# Fitting a nanobody to 7,8-dihydroneopterin aldolase

How can a binder cover exposed aromatic rings while satisfying the polar groups around them? This site on 7,8-dihydroneopterin aldolase from Tissierellia bacterium poses that problem, with tyrosines set among charged side chains and accessible backbone. All structures and binding outcomes here come from computation, not from experiment.

Target sequence: MTKLLIEDLEVYGYHGVYDFEKTKGQPFVLNCQVKLKDQGDIADDLADTISYVDVLDTLVEGFSQTAYDLVEYAAQEICRQILALDDRIEEVCLRIMKTDPPVEARLSGLGVEVCRSSI

Starting nanobody: QVQLQESGGGLVQAGSSLRLACAATGSISSITAIGWYRQAPGKQRGMVAIINSDGDTFYADSVKGRFTISRDNAKNTVYLQMNSLKPEDTATYYCHAMRLKDASPKAVVDNYWGQGTQVTVSS

Predicted structure:
């Protein structure tokens, strides 16, 4: 089983229900796992793996080009976009964390994790 | 649209300072956030520092206390002052601007990128 892992990707975005989130934005941290379908042993050939650059571009641009009310909806849509990159992708899990959330509680972050499968 | 032109990159020794500049031209009145992303070889492109339209500033954890973002509205230029540079700061630094086109639940955010400027920090 092969997974591509993207950890602690810092991005700026406008997702959220509060007006200041939508107009001013805030920083987020993304963590993504891309599970590949079982294909047995692979050769040392770029055709036998997926492009992590395409996944990274989809994360940054997909997250930055939209401003949804619900971060879980943003995660869902980005997972769908990543799944569409290559038929060999079986599952995508994306965690989106607000690193400075607009709450009174003392937290290190607040967020969601969404997984989507090709099946 | 929006054009971004970066300057100020270079090769420096660890502990040194550099100042990056990003000049914005074009349809700049509606830019809602502008700043810097960086990408080192073999790593993802990630946020470094952002200044929004209200003047609020945000920094990646790895640069807090060392980097300062500022804006000169008269010149439509954003600066990144980079102090106490470390070899891990070596990357291509991209100016990045964001513009909200619509505040509805399906709002579109336009993203603009500069060409990138190389910063190399030797030990």
């Amino acid at each position: 089983m092969t997974k591509l892992l993207i950890e602690d990707l810092e991005v700026y975005g406008y997702h959220g229900v509060y007006d200041f989130e939508k107009t001013k934005g805030q920083p987020f941290v993304l963590n993504c796992q891309v599970k590949l379908k079982d294909q047995g042993d692979i050769a040392d050939d770029l055709a036998d793996t997926i492009s992590y650059v395409d996944v990274l571009d989809t994360l940054v641009e997909g997250f930055s080009q939209t401003a949804y009310d619900l971060v879980e909806y943003a995660a869902q849509e980005i997972c769908r976009q990543i799944l569409a990159l290559d038929d060999r992708i079986e599952e995508v899990c994306l965690r989106i964390m607000k690193t400075d959330p607009p709450v009174e509680a003392r937290l290190s972050g607040l967020g969601v994790e969404v997984c989507r499968s090709s099946i | 649209q929006v054009q971004l032109q970066e300057s100020g990159g270079g090769l420096v020794q660890a502990g040194s300072s550099l100042r990056l500049a990003c000049a914005a031209t074009g349809s700049i009145s509606s830019i809602t956030a502008i700043g810097w992303y960086r990408q080192a070889p073999g790593k993802q492109r990630g946020m470094v520092a952002i200044i929004n339209s209200d003047g609020d500033t945000f920094y990646a954890d790895s640069v807090k206390g060392r980097f300062t973002i500022s804006r000169d509205n008269a010149k439509n230029t954003v600066y990144l002052q980079m102090n106490s540079l470390k070899p891990e700061d070596t990357a291509t630094y991209y100016c990045h601007a964001m513009r909200l086109k619509d505040a509805s639940p399906k709002a579109v955010v336009d993203n603009y990128w500069g060409q990138g400027t190389q910063v190399t920090v030797s030990s």

Numbering runs sequentially along each chain, without an antibody scheme. At the start, the nanobody's framework lies along the target strand containing E10 and Y12, CDR1 meets target Y14, CDR2 meets target Y12 and K24, and CDR3 runs from target Y14 to S64–A67. Every replacement is in the nanobody, and each variant is built on and compared with the incumbent, the best design so far.

## 1. What do F58Y and A103M do?

Together they are predicted to impair binding. In the incumbent, F58 of CDR2 rests against target Y12 and P27, while A103 of CDR3 only grazes target K22. The variant adds a hydroxyl to the ring and bulk to the loop, but it cannot be placed reliably on the target, so contacts offer no explanation. The starting design stays.

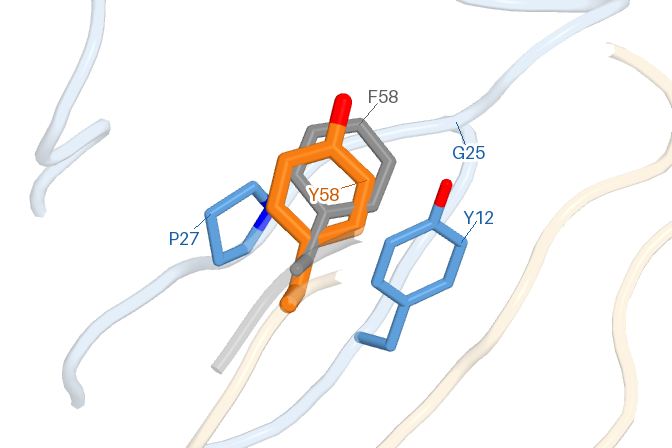
F58Y near target Y12, G25 and P27, with the old side chain gray, the new one orange and target residues blue. The close-ups each come from a single predicted structure, whose polar contacts are dashed; the text follows the consensus of the predictions, so the two can differ.

## 2. How does CDR3 respond to L100V and A107R?

Predicted binding is stronger. V100 keeps the contact that leucine makes with target Y14. Whereas A107 offers only a backbone hydrogen bond to target A67, R107 hydrogen-bonds to the backbone of target Y14, G16, A67 and Y68 and forms a salt bridge with target D69. It also lies against target K22, despite their like charges.

Arginine's long reach and hydrogen-bond donors plausibly suit these loops, though the replacements are not tested separately. Both enter the incumbent.

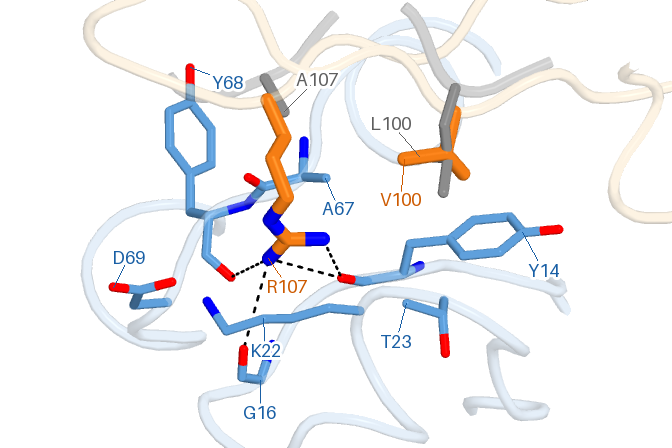
A107R and L100V with target Y14, G16, K22, T23, A67, Y68 and D69.

## 3. What follows from M98Q?

This replacement is predicted to be advantageous. M98 in CDR3 sits against target Y12 and Y14 without hydrogen bonding. Glutamine, of similar length, stays against Y14 and adds hydrogen bonds to that residue and to the Y12 backbone. The likely lesson is that a spot between aromatic rings can still have polar groups to satisfy. Q98 is carried forward.

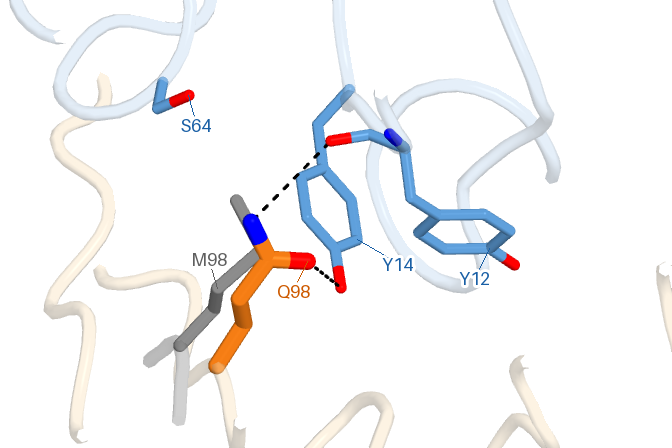
M98Q with target Y12, Y14 and S64.

## 4. What happens with T32R, A33T, D54E and Q98H?

Predicted binding is much weaker. In CDR1, R32 gains a hydrogen bond to the target T23 backbone and T33 gains one to target Y14. In CDR2, E54 preserves the salt bridge with target K24.

However, H98 lacks glutamine's bond to the target Y12 backbone, and framework Y37 and M47 lose their bonds to the backbone of target Y12 and E10. Loosening along this strand may outweigh the gains, although no single replacement can be blamed. The incumbent stands.

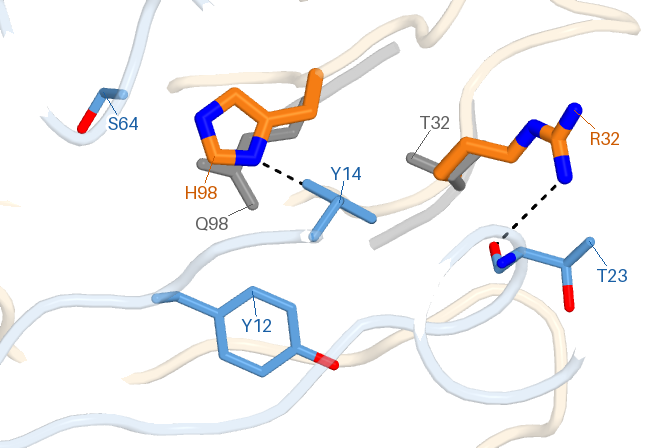
Q98H and T32R with target Y12, Y14, T23 and S64.

## 5. How does a variant with A33N, N52D, D54G and R107T fare?

The combination is predicted to be severely damaging, and no dependable complex emerges. In the incumbent, A33 touches target Y12, N52 skims target Y12 and K24, D54 pairs with K24, and R107 reaches into the target loops. Threonine is probably too short to do arginine's job, but the new contacts are unknown. None of these replacements is kept.

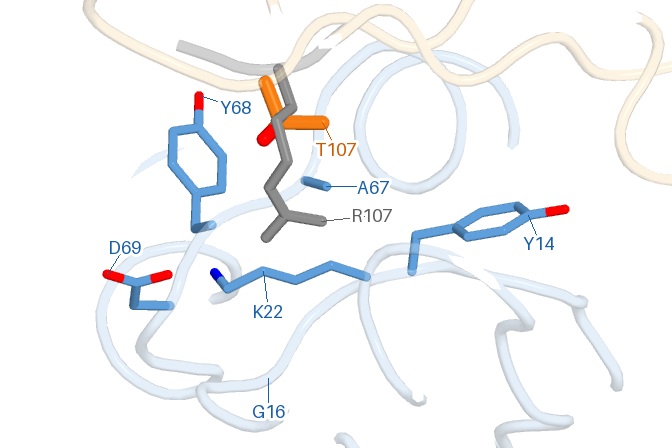
R107T with target Y14, G16, K22, A67, Y68 and D69.

## 6. What is the effect of N52S and R107V?

They are predicted to impair binding greatly. S52, like asparagine, hardly engages target Y12 and K24. V107 keeps only a nonpolar contact with target A67, giving up the backbone hydrogen bonds, the contact with target K22 and the salt bridge to target D69.

Since little changes at 52, the short side chain at 107 is the likelier cause. A new salt bridge from nanobody D56 to target K24 does not rescue the variant, and the incumbent remains.

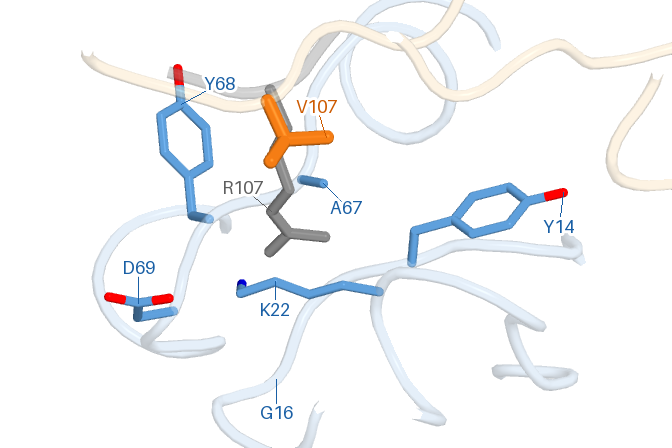
R107V with target Y14, G16, K22, A67, Y68 and D69.

## 7. Where do I50F and V100A lead?

They lead to much weaker predicted binding. Position 50 in CDR2 still touches target Y12, and position 100 still touches target Y14, so the contacts alone do not explain the drop. Phenylalanine may fit Y12 less well than isoleucine, or alanine may cover too little of Y14. The incumbent keeps I50 and V100.

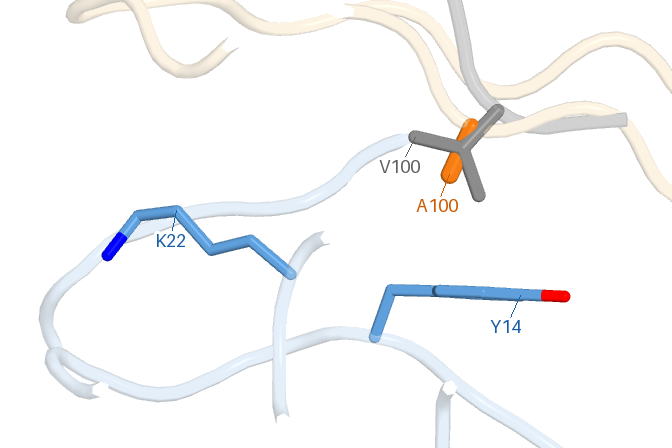
V100A with target Y14 and K22.

## 8. What comes of F58L, R107S, V109A and N111S?

This set is predicted to be highly damaging, leaving the nanobody's placement uncertain. Every replacement shrinks an interface side chain. Besides F58 and R107, these are V109, which lies against target Y14 and Q65, and N111, which hydrogen-bonds to the target S64 backbone. A cumulative loss of contact is plausible but cannot be confirmed. The incumbent is unchanged.

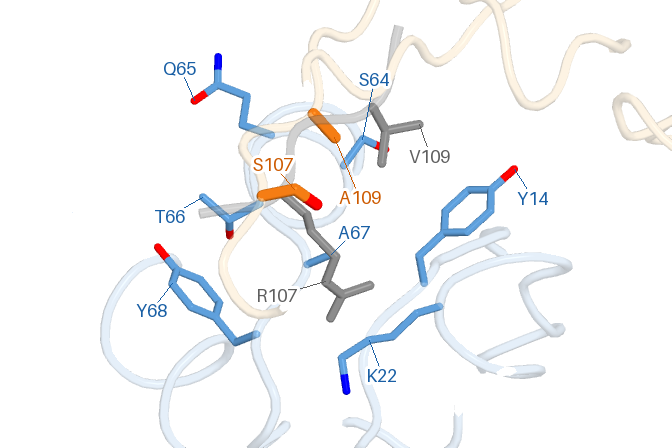
R107S and V109A with target Y14, K22, S64, Q65, T66, A67 and Y68.

## 9. How does CDR2 respond to I50L and S53L?

Predicted binding is far weaker. L50 still meets target Y12, but L53 trades serine's hydrogen bond to target K24 for a faint contact with target T23. Elsewhere, nanobody M47 leaves target P27, and R107 loses its bond to the target Y68 backbone.

Both variants that replace I50 fare badly, hinting that its branched shape matters, although each carries another change. The variant is set aside.

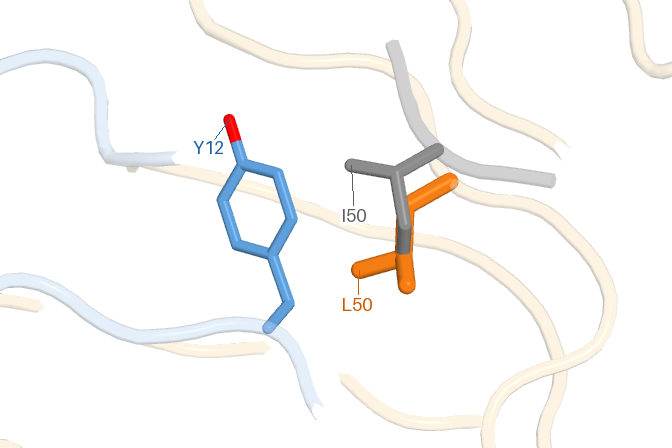
I50L with target Y12.

## 10. What do N52T and N111S change?

The pair is predicted to impair binding. Position 52 remains at the margin of target Y12 and K24. S111 gives up asparagine's contact and hydrogen bond with target S64 and touches target Q65 instead, while nanobody V109 loses its backbone bond to Q65.

Nanobody Q98 picks up a bond to the S64 backbone, but serine may be too small to hold this stretch of CDR3 in place. The incumbent holds.

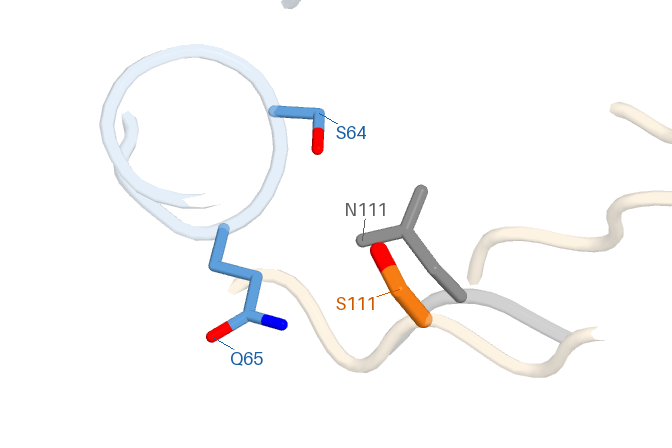
N111S with target S64 and Q65.

## 11. What is the result of S53T, D54N, V100T and R107Q?

Predicted binding is weaker. T53 loses the hydrogen bond to target K24, and N54 loses the salt bridge to it. T100 stays on target Y14 and adds a bond to the target K22 backbone.

Q107 retains contact and a backbone bond with target A67 but none of arginine's wider reach. The drop is milder than in the R107V variant, perhaps because glutamine is longer and polar, though the other replacements blur the comparison. Nothing is carried forward.

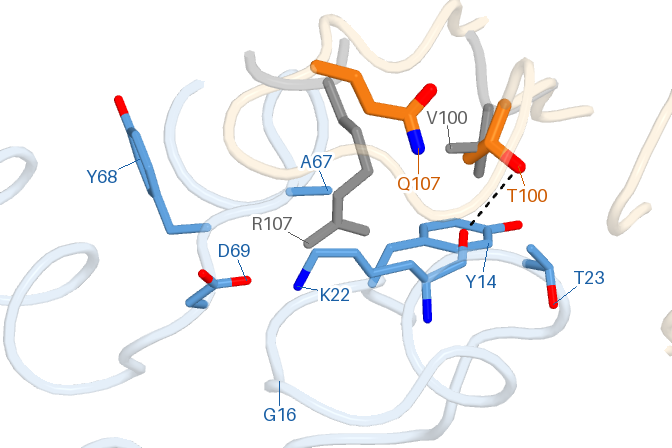
R107Q and V100T with target Y14, G16, K22, T23, A67, Y68 and D69.

## 12. How do D54N and N111K fare?

They are predicted to be damaging. N54 stays against target K24 without a salt bridge. K111 exchanges asparagine's bond to the target S64 backbone for a hydrogen bond to S64 and a salt bridge with target E61, while R107 loses its bond to the target A67 backbone.

Exposed charge pairs often yield little because they compete with water, but these contacts do not settle the cause. The incumbent stays.

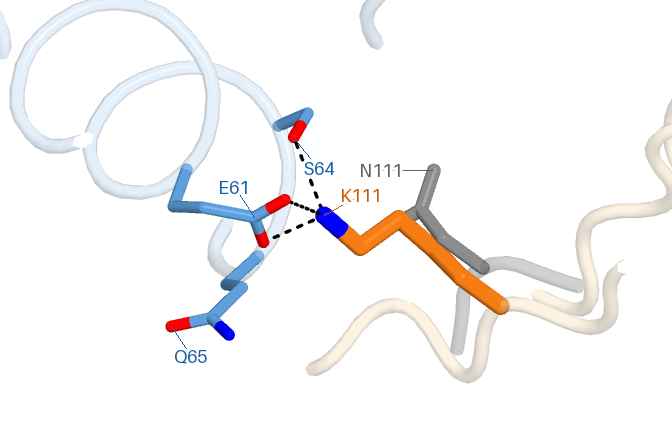
N111K with target E61, S64 and Q65.

## 13. What happens with T32N, D54A, V108D and N111L?

Together they are predicted to improve binding. N32 keeps contact with target Y14 and adds a hydrogen bond to the target T23 backbone. A54 touches target K24 without a salt bridge, and D108, like valine, only brushes the target near Q65.

L111 gives up asparagine's hydrogen bond but spreads across target E61, S64 and Q65, and framework W113 now contacts and hydrogen-bonds to E61. Better coverage of this helix may offset the lost bonds, including those from R107 to the backbone of target A67 and Y68. No replacement earns the credit alone, and all four join the incumbent.

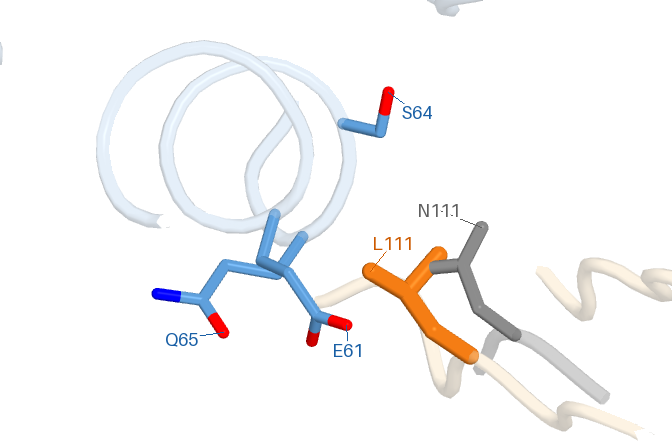
N111L with target E61, S64 and Q65.

## 14. What do R107K and D108S do?

They are predicted to be tolerated, with binding about the same. In this incumbent, R107 is modelled with a backbone bond to target A67 but without the salt bridge to target D69. K107 keeps that bond and the contact with target K22, while losing the bond to the target Y14 backbone. S108 remains peripheral.

A long, positive side chain may therefore suffice at 107 in this setting. With no gain, the incumbent is retained.

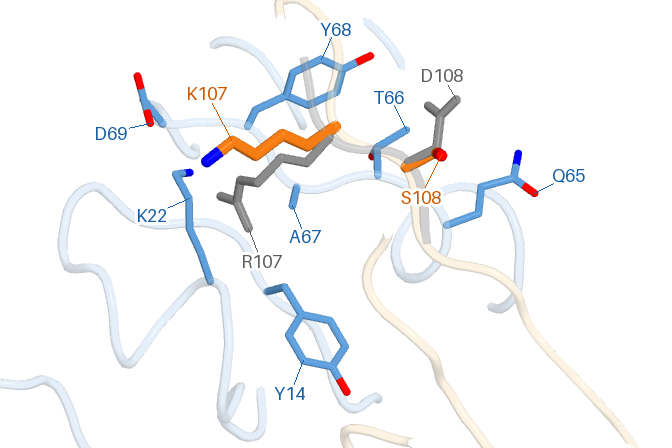
R107K and D108S with target Y14, K22, Q65, T66, A67, Y68 and D69.

## 15. What follows from V100S, R107K, V109N and L111P?

Predicted binding is much weaker, and no trustworthy arrangement is found. Because K107 is tolerated in the preceding variant, suspicion falls on the others. S100 and N109 put polar groups where valines cover target Y14, while P111 removes the leucine from the target helix and constrains the CDR3 backbone. These explanations remain conjecture, and the incumbent stands.

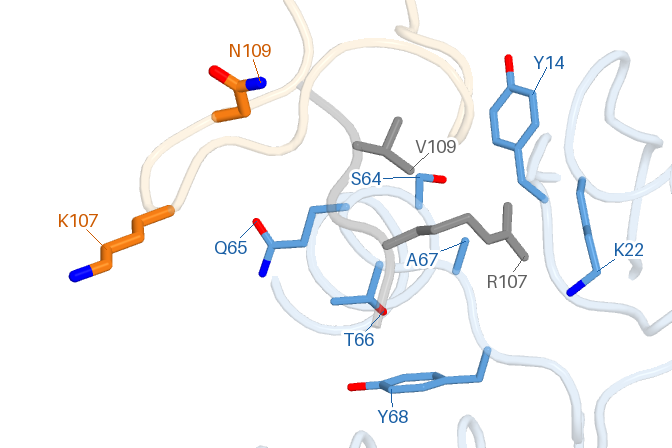
R107K and V109N, laid onto the earlier design's pose, with target Y14, K22, S64, Q65, T66, A67 and Y68.

## What this target wants from a binder

The best design is variant 13, which carries T32N, D54A, M98Q, L100V, A107R, V108D and N111L. Its interface is confidently modelled, and its predicted binding is far stronger than the starting design's.

Final nanobody: QVQLQESGGGLVQAGSSLRLACAATGSISSINAIGWYRQAPGKQRGMVAIINSAGDTFYADSVKGRFTISRDNAKNTVYLQMNSLKPEDTATYYCHAQRVKDASPKRDVDLYWGQGTQVTVSS

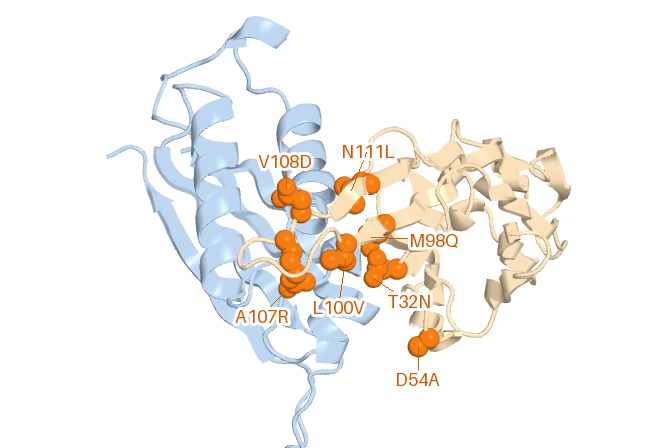
The final complex, with the target pale blue, the nanobody pale orange and side chains that differ from the start as orange spheres.

The predictions favor nonpolar cover for the target's tyrosines: nanobody M47, I50 and F58 against Y12, and V100 and V109 against Y14. Between the rings they favor glutamine at 98, the only replacement tested alone, which supplies hydrogen bonds as well as contact.

At nanobody position 107, they favor a long, positive side chain reaching toward target K22 and A67. Leucine at 111, beside W113, appears to suit the target helix around E61–Q65, and asparagine at 32 reaches the target T23 backbone. A salt bridge from position 54 to target K24 appears dispensable.

Although the evidence comes from combined replacements, the predictions argue against short side chains at nanobody position 107, replacing I50 or F58, and shrinking the valines over target Y14. They also disfavor disturbing the hydrogen bonds from nanobody Y37 and M47 to the backbone of target Y12 and E10.